An antibody Fv against a Veg family protein

An arginine on a short helix was the most distinctive residue of this site on a Veg family protein from Pumilibacteraceae. Beside it lay strands bearing a tyrosine and a leucine.

The target sequence, possibly a single domain, was: MRKCAKSIDEVKDYVRNLVGSPLKISVNKGRKKIIRYSGSVLAVYPQVFTLKIADNKNLELLSCSYSDIICGDIKLSEATAR

The starting Fv was: VH: EVQLQQSGPVLVKPGASVKISCKASGYKITSYELHWVRQSNGKSLEWIGRIITGNGRTSYKHNFKDKASLTVDKSSSTAYMELHSLTSEDSAVYYCARENDEYWGQGTTLTVSS VL: QAVVTQESALTTSPGETVTLTCRSSTGAISRLYAANWVQEKPDHLFTGLIAGFIYRLPGVPARFSGSLIGDKAALTITGAQTEDEAIYFCALWDPTGQVFGGGTKLTVL

Structure prediction before any mutation:
């Protein structure tokens, strides 16, 4: 069961403060499929944000809703290793 | 009422540096990105870069990354753009704009003259 | 680098519906490129209208709407007013940053 713990405004602030940070990105495609990317937040809009994907030649940009963060379908974490 | 108030016009010689200010009022400056854009005479708007005002992180268009430096002073609710090694090609009106280009400052005219 | 192209000028009349367009030289105005629309009125008065293709910013009159039409971003003014005479810029995000179009001068006669 997905956890929805934050408001849209809180998630927007969270995503905005990640802009430019190297990220590990997890996307839940359903049916136990988790796809992982490396990238960063490129831009923040009222209802969506965009990710710049660094490690997939077939996918350079990904558009995501803030609801995807709230419901856990997309997870972002800062890449701490160099 | 949201307002972005910029510093006044500047006339400088080639090679100089200048610092342009953008004071935010009517909202908390850390709640939105600030962007910097310029418009040269007879040309379109050029995006220079942005600052994530909550943490100070910046990103620049490639041709401006050695030209511009963006900072923010949270305590004075003021963002700054410093421009380096100015040439006559840098003469333009410079604007600060809030995230999504929603609100704009009044512009700062920079003239670089021999 | 993407080049963003807009009509240089359009003329309309009060009460008419007019649509301004914006395209990228890369050919795709998909969900990968979000468009903002900005109005410039005399004395360099810039105001944001639309963010992320379709989201009208607070305080913007309802006659302004953003959309995608084919491979272009579009700004539609439904029932143009004389006060809408202005220059309209679109801005697209590409991976290297924001890119502005050349602007469309809208004349309302």
């Amino acid at each position: 069961m997905r956890k929805c713990a934050k408001s849209i405004d809180e998630v927007k602030d969270y995503v905005r403060n990640l802009v430019g940070s190297p990220l590990k990105i997890s996307v839940n495609k359903g049916r136990k499929k988790i796809i992982r990317y490396s990238g960063s937040v490129l831009a923040v809009y009222p209802q969506v944000f965009t990710l710049k994907i660094a490690d997939n030649k077939n996918l350079e940009l990904l558009s995501c809703s803030y609801s995807d963060i709230i419901c856990g379908d997309i997870k972002l974490s800062e890449a701490t290793a160099r | 009422e949201v307002q972005l108030q910029q510093s006044g016009p500047v006339l400088v010689k080639p090679g100089a540096s200048v610092k342009i200010s953008c004071k935010a009022s009517g909202y908390k400056i850390t709640s939105y990105e600030l962007h910097w854009v310029r418009q040269s005479n007879g040309k379109s708007l050029e995006w220079i870069g942005r600052i994530i005002t909550g943490n100070g992180r910046t990103s620049y268009k490639h041709n401006f990354k050695d030209k511009a430096s963006l900072t923010v002073d949270k305590s004075s609710s003021t963002a700054y753009m410093e421009l380096h090694s100015l040439t006559s090609e840098d003469s333009a009106v410079y604007y600060c704009a809030r995230e999504n280009d929603e609100y704009w400052g009044q512009g700062t005219t920079l003239t670089v003259s021999s | 680098q993407a080049v963003v192209t807009q009509e240089s000028a359009l003329t309309t009349s009060p009460g008419e519906t007019v649509t301004l367009t914006c395209r990228s030289s890369t050919g795709a105005i998909s969900r990968l490129y979000a468009a903002n629309w900005v109005q410039e009125k005399p004395d360099h008065l810039f105001t944001g209208l639309i963010a992320g293709f379709i989201y009208r910013l607070p305080g913007v009159p309802a006659r302004f709407s953003g959309s995608l039409i084919g491979d272009k971003a579009a700004l539609t003014i439904t029932g143009a007013q004389t006060e809408d005479e202005a220059i309209y810029f679109c801005a697209l995000w590409d991976p290297t940053g924001q890119v502005f179009g050349g602007g469309t001068k809208l004349t309302v006669l």

All structures were modeled, so every effect on binding is a prediction and none was measured. Numbering runs sequentially along each chain, with no antibody scheme. Each design was built on the reference, meaning the best design so far, and compared with it.

At the start, the heavy chain met target Arg16 through a salt bridge from Glu99, packing from Glu33 and Ile52, and a backbone hydrogen bond from Ser31. Light-chain Trp93 lay against target Leu42, Ala43 and Tyr45.

The first design changed heavy-chain glycine 54 to threonine and light-chain glycine 52 to lysine. The glycines had grazed target Asn17 and Tyr45, respectively. This variant lost much of its predicted affinity. No reliable pose emerged, and either larger side chain could have been responsible.

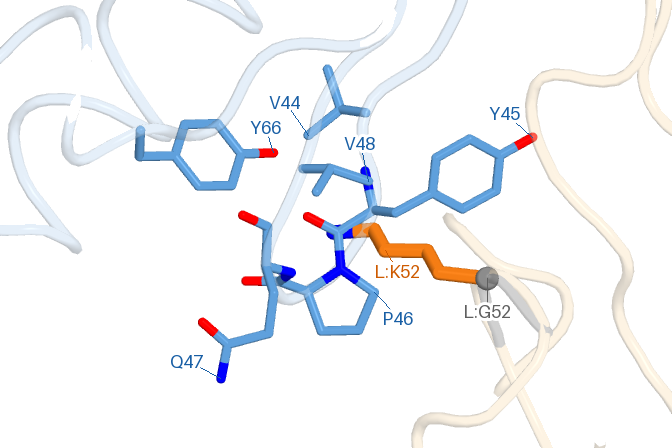
Light-chain glycine 52 to lysine, laid onto the earlier pose near target Tyr45, Pro46 and Gln47, with the old side chain gray, the new one orange and target residues blue. Only one of the repeated predictions is pictured each time, with dashes for its possible hydrogen bonds; the text goes by what most predictions agree on, which may be fewer bonds.

Next came light-chain alanine 51 to threonine, at a framework position that had packed against target Pro46. With this swap, the binder was predicted to bind more loosely. Its placement became uncertain, perhaps because a branched side chain needed more room than alanine.

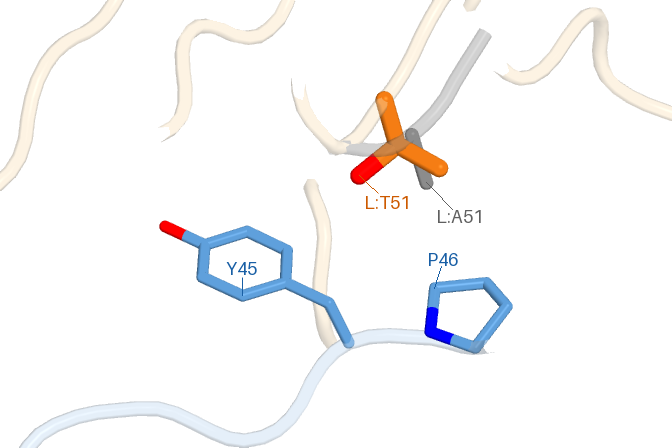
Light-chain alanine 51 to threonine, beside target Tyr45 and Pro46.

Another design changed light-chain arginine 31 to lysine, alanine 34 to aspartate and glycine 97 to threonine. Arg31 had brushed target Ser63, Ala34 had rested on Tyr45, and Gly97 had no lasting contact. The modeled bond with the target was far weaker than in the reference. Without a dependable pose, the three effects could not be separated.

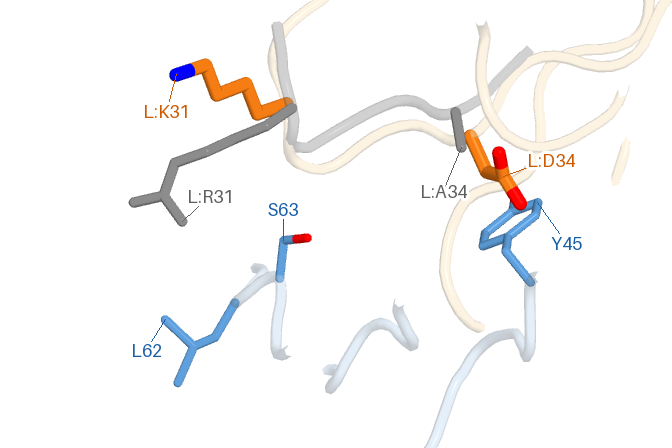
Light-chain alanine 34 to aspartate and arginine 31 to lysine, laid onto the earlier pose near target Tyr45, Leu62 and Ser63.

Heavy-chain glycine 54 to alanine was then tried alone, at the CDR-H2 position skirting target Asn17. After this swap, the computed affinity was lower. Alanine touched Asn17 just as faintly, so the contacts did not explain the loss.

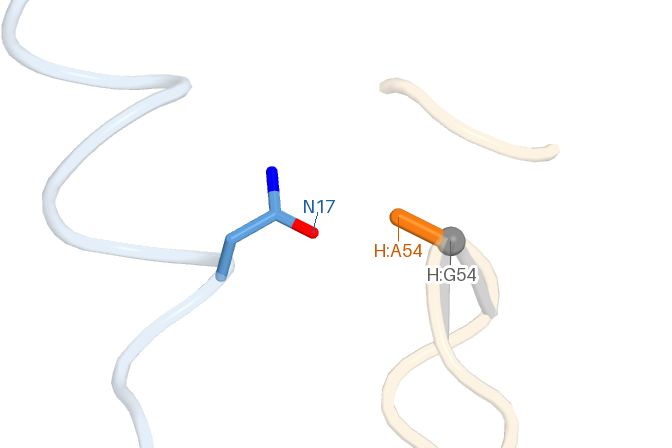
Heavy-chain glycine 54 to alanine, beside target Asn17.

The following design paired heavy-chain serine 31 to glycine with heavy-chain asparagine 55 to aspartate. Ser31 had made a backbone hydrogen bond to target Arg16, and Asn55 had bonded to the backbone of Asn17. The predicted hold loosened greatly. No pose was trustworthy. Aspartate cannot donate a hydrogen bond as asparagine can, and glycine may have made CDR-H1 more mobile.

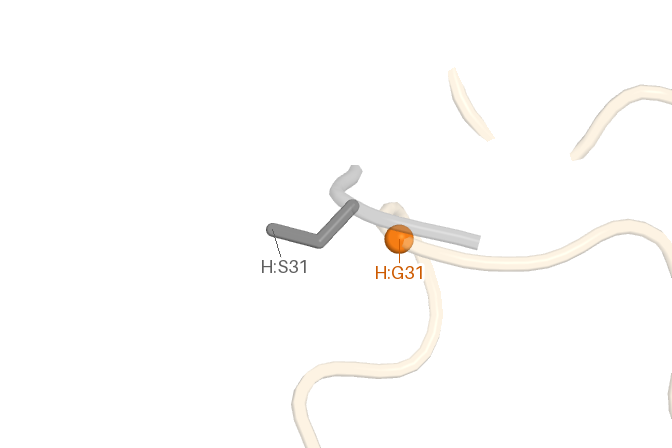
Heavy-chain serine 31 to glycine, with no target residue near enough to draw.

Heavy-chain serine 31 to aspartate came with heavy-chain arginine 50 to leucine. Ser31 had bonded to target Arg16, and Arg50 to the backbone of Leu42. The variant suffered a large loss of predicted affinity. It had no settled pose. Leucine could not have kept arginine's hydrogen bond, though neither swap was isolated.

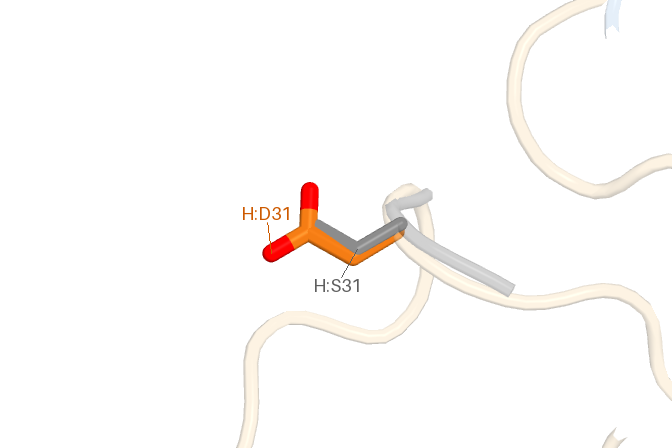
Heavy-chain serine 31 to aspartate, laid onto the earlier pose, with no target residue in range.

Heavy-chain glycine 54 to threonine returned alongside light-chain tyrosine 55 to isoleucine. Gly54 had barely reached target Asn17, while Tyr55 had packed on Pro46 and Gln47. The binder was expected to bind about as before, and the reference stayed. Thr54 hydrogen-bonded to Asn17, which alanine could not do, and Ile55 kept tyrosine's partners. Light-chain Gly52 gained a backbone bond to Gln47, and light-chain Pro95 met Lys52. Since Thr54 was tolerated here, the lysine became the likelier cause of the first design's loss.

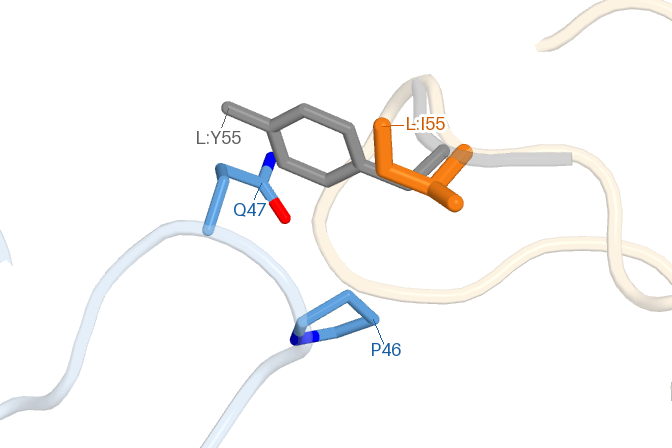
Light-chain tyrosine 55 to isoleucine, beside target Pro46 and Gln47.

The next pair was heavy-chain asparagine 55 to glutamate and light-chain aspartate 94 to asparagine. Asn55 had bonded to the backbone of target Asn17, and Asp94 had skimmed Leu42. The computed bond was much weaker than in the reference. The pose was unresolved. Both acids tried at heavy-chain 55 lacked a side-chain donor, a plausible shared cause, but each came with another swap.

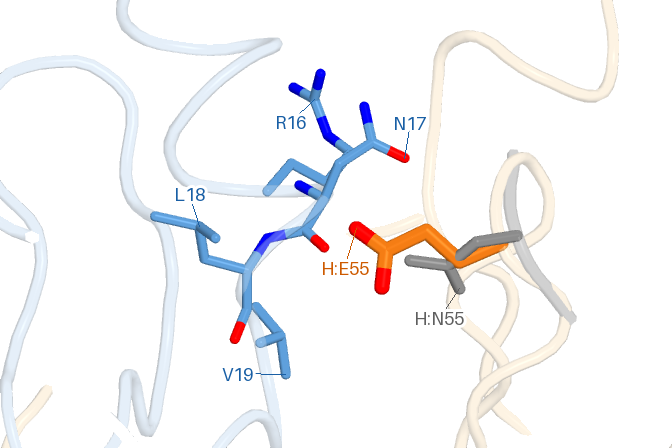
Heavy-chain asparagine 55 to glutamate, laid onto the earlier pose near target Arg16, Asn17, Leu18 and Val19.

Light-chain arginine 31 to lysine was then combined with light-chain proline 95 to valine. Arg31 had lightly touched target Ser63, and Pro95 had done the same at Leu42 and Lys52. The predicted affinity was higher, and this design became the reference. Neither new residue made steady contact. Instead, light-chain Tyr33 packed on and hydrogen-bonded to Lys52, while heavy-chain Arg50 lost its bond to Leu42. The benefit was probably indirect, through repositioned loops.

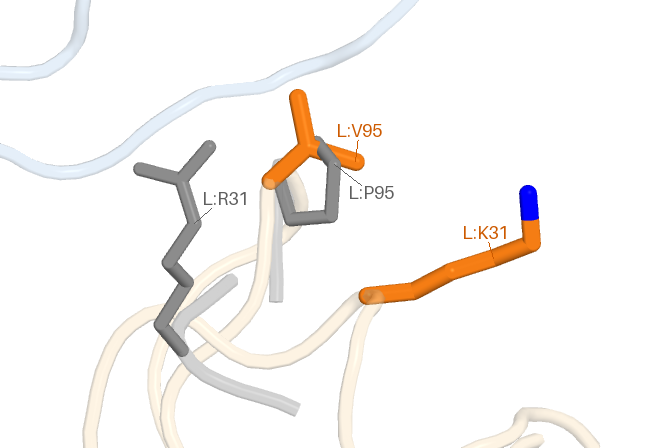
Light-chain proline 95 to valine and arginine 31 to lysine, with the old binder laid onto the new pose and no target residue in range.

Light-chain alanine 34 to aspartate followed on its own, where alanine now only grazed target Tyr45. The modeled hold loosened. Asp34 packed on Tyr45 and hydrogen-bonded to it, but that may not have repaid the cost of taking a charged group out of water.

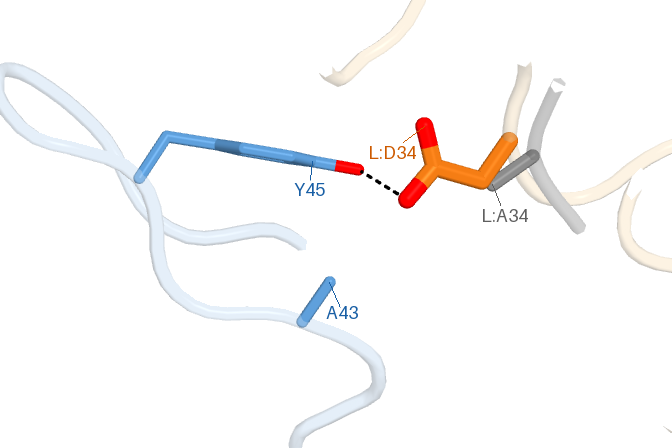
Light-chain alanine 34 to aspartate, beside target Ala43 and Tyr45.

A further design joined light-chain alanine 34 to aspartate with light-chain leucine 32 to aspartate and phenylalanine 53 to threonine. Ala34 had brushed target Tyr45, Leu32 had brushed Leu61, and Phe53 had no steady partner. The variant gained predicted affinity and became the reference. Asp34 now packed on Leu42, Tyr45 and Thr50 and hydrogen-bonded to the latter two. Asp32 made a backbone bond to Lys52, despite sitting near the like charge of Glu60, and Thr53 made no lasting contact. Light-chain Tyr33 lost its bond to Lys52, while Trp93 gained one to the Leu42 backbone. The companion swaps may have let Asp34 settle where its carboxylate was better satisfied.

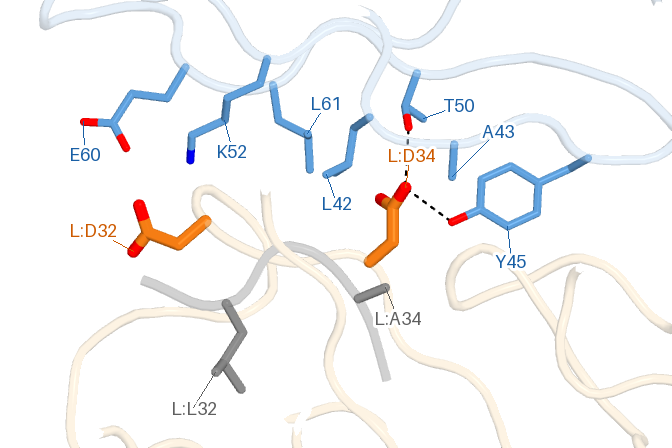
Light-chain alanine 34 to aspartate and leucine 32 to aspartate, among target Leu42, Tyr45, Thr50, Lys52 and Glu60.

Heavy-chain arginine 50 to serine altered a residue that by then only skimmed target Val19 and Gly20. The binder was predicted to bind more loosely. Serine made no steady contact, heavy-chain Ile52 left Arg16 as Glu99 packed against it, and light-chain Trp93 lost its bond to Leu42. Arginine may have supported the surrounding loops, which would also fit the earlier leucine result.

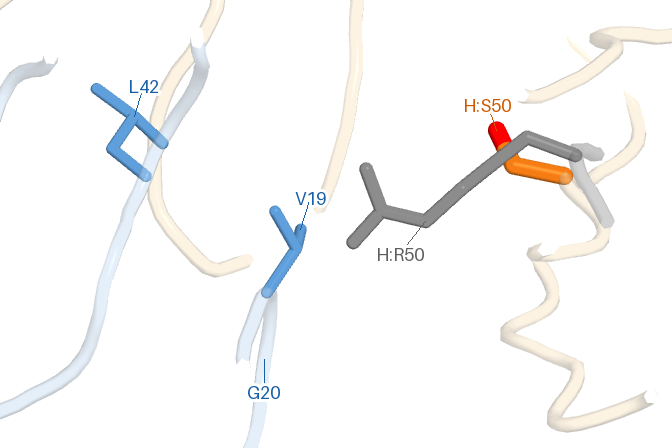
Heavy-chain arginine 50 to serine, near target Val19, Gly20 and Leu42.

Heavy-chain tyrosine 32 to serine was tried with light-chain alanine 51 to leucine and light-chain proline 58 to tryptophan. Ala51 had packed on target Tyr45, while Tyr32 and Pro58 had just reached Arg16 and Pro46, respectively. The modeled bond was far weaker than in the reference. No convincing pose remained. Crowding at position 51 would agree with the threonine result, although the other swaps could have contributed.

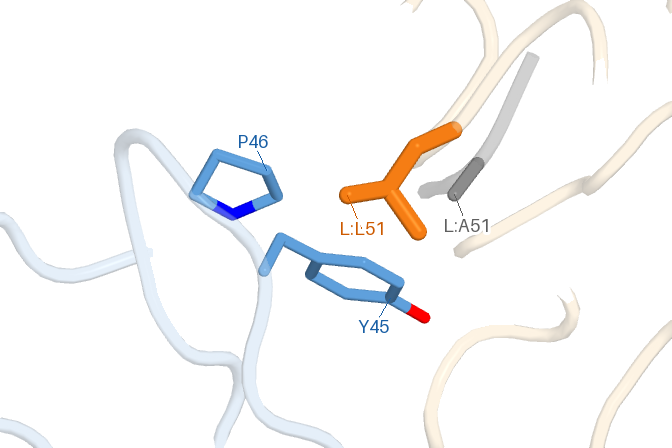
Light-chain alanine 51 to leucine, laid onto the earlier pose beside target Tyr45 and Pro46.

Light-chain tryptophan 93 to valine replaced a ring that had packed on target Leu42 and bonded to its backbone. The computed affinity was higher, making this the reference. Valine kept the packing without the hydrogen bond, and heavy-chain Glu99 packed on Arg16 as Ile52 withdrew. A compact hydrophobic side chain may have let the Fv sit more comfortably.

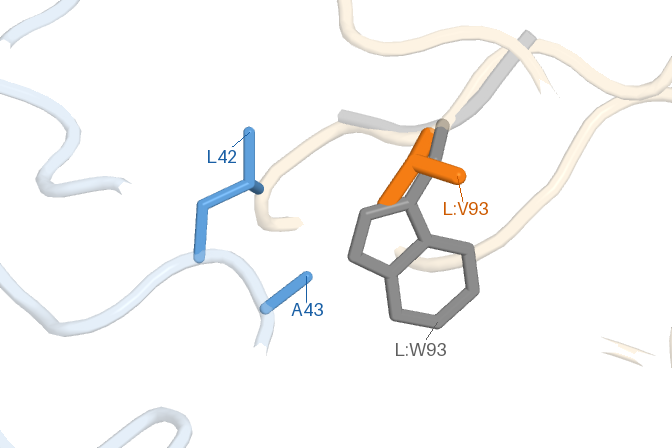
Light-chain tryptophan 93 to valine, beside target Leu42 and Ala43.

Light-chain threonine 96 to asparagine changed a CDR-L3 residue with no steady target contact. The predicted hold was essentially unchanged, and the reference was kept. Asparagine also stayed clear of the target, which probably explained the indifference.

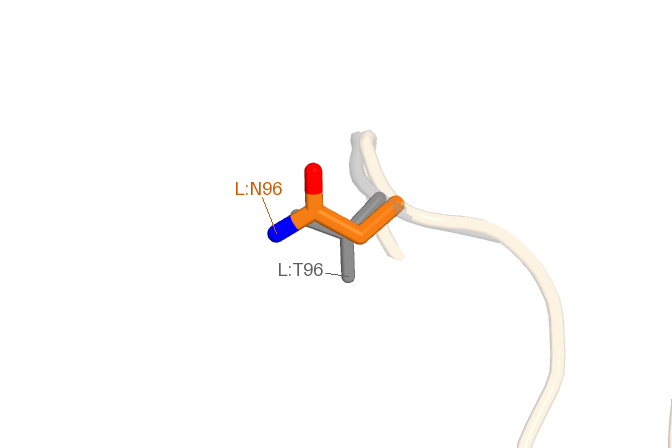
Light-chain threonine 96 to asparagine, with no target residue close enough to draw.

The best design overall was the one that introduced Val93. It kept the starting heavy chain and carried light-chain Lys31, Asp32, Asp34, Thr53, Val93 and Val95. Its interface was modeled with confidence, and its predicted binding was far better than at the start.

Its sequence was: VH: EVQLQQSGPVLVKPGASVKISCKASGYKITSYELHWVRQSNGKSLEWIGRIITGNGRTSYKHNFKDKASLTVDKSSSTAYMELHSLTSEDSAVYYCARENDEYWGQGTTLTVSS VL: QAVVTQESALTTSPGETVTLTCRSSTGAISKDYDANWVQEKPDHLFTGLIAGTIYRLPGVPARFSGSLIGDKAALTITGAQTEDEAIYFCALVDVTGQVFGGGTKLTVL

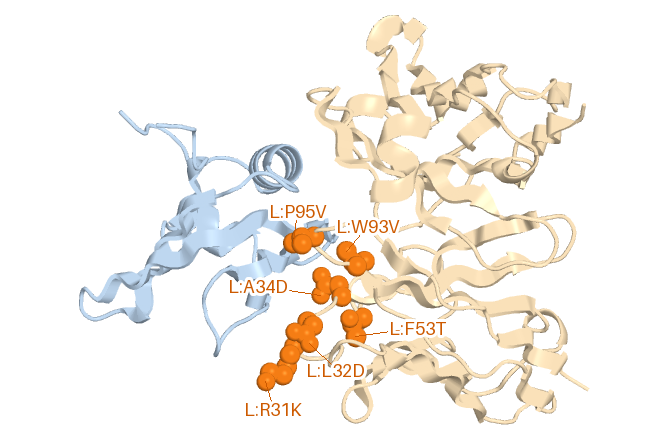
The final complex, with the target pale blue, the binder pale orange and side chains that differ from the start as orange spheres.

The predictions favored a heavy chain that met target Arg16 with the acid of Glu99, supported by Glu33 and Ser31. They kept hydrogen-bond donors facing the target backbone: heavy-chain Asn55 and Arg57 at Asn17 and Val19, and Asn100 at Val44. In the light chain they favored a small Ala51 against target Tyr45, a compact hydrophobic Val93 against Leu42, and Asp34 bonded to Tyr45 and Thr50, the last only in company with Asp32 and Thr53. Target Lys52 finished with a salt bridge from light-chain Asp94, packing from Val95 and a backbone bond from Asp32.

The predictions disfavored enlarging light-chain Ala51, shortening heavy-chain Arg50 and placing alanine at heavy-chain 54. On weaker evidence from combined swaps, they also argued against acids at heavy-chain 55, lysine at light-chain 52 and replacing heavy-chain Ser31.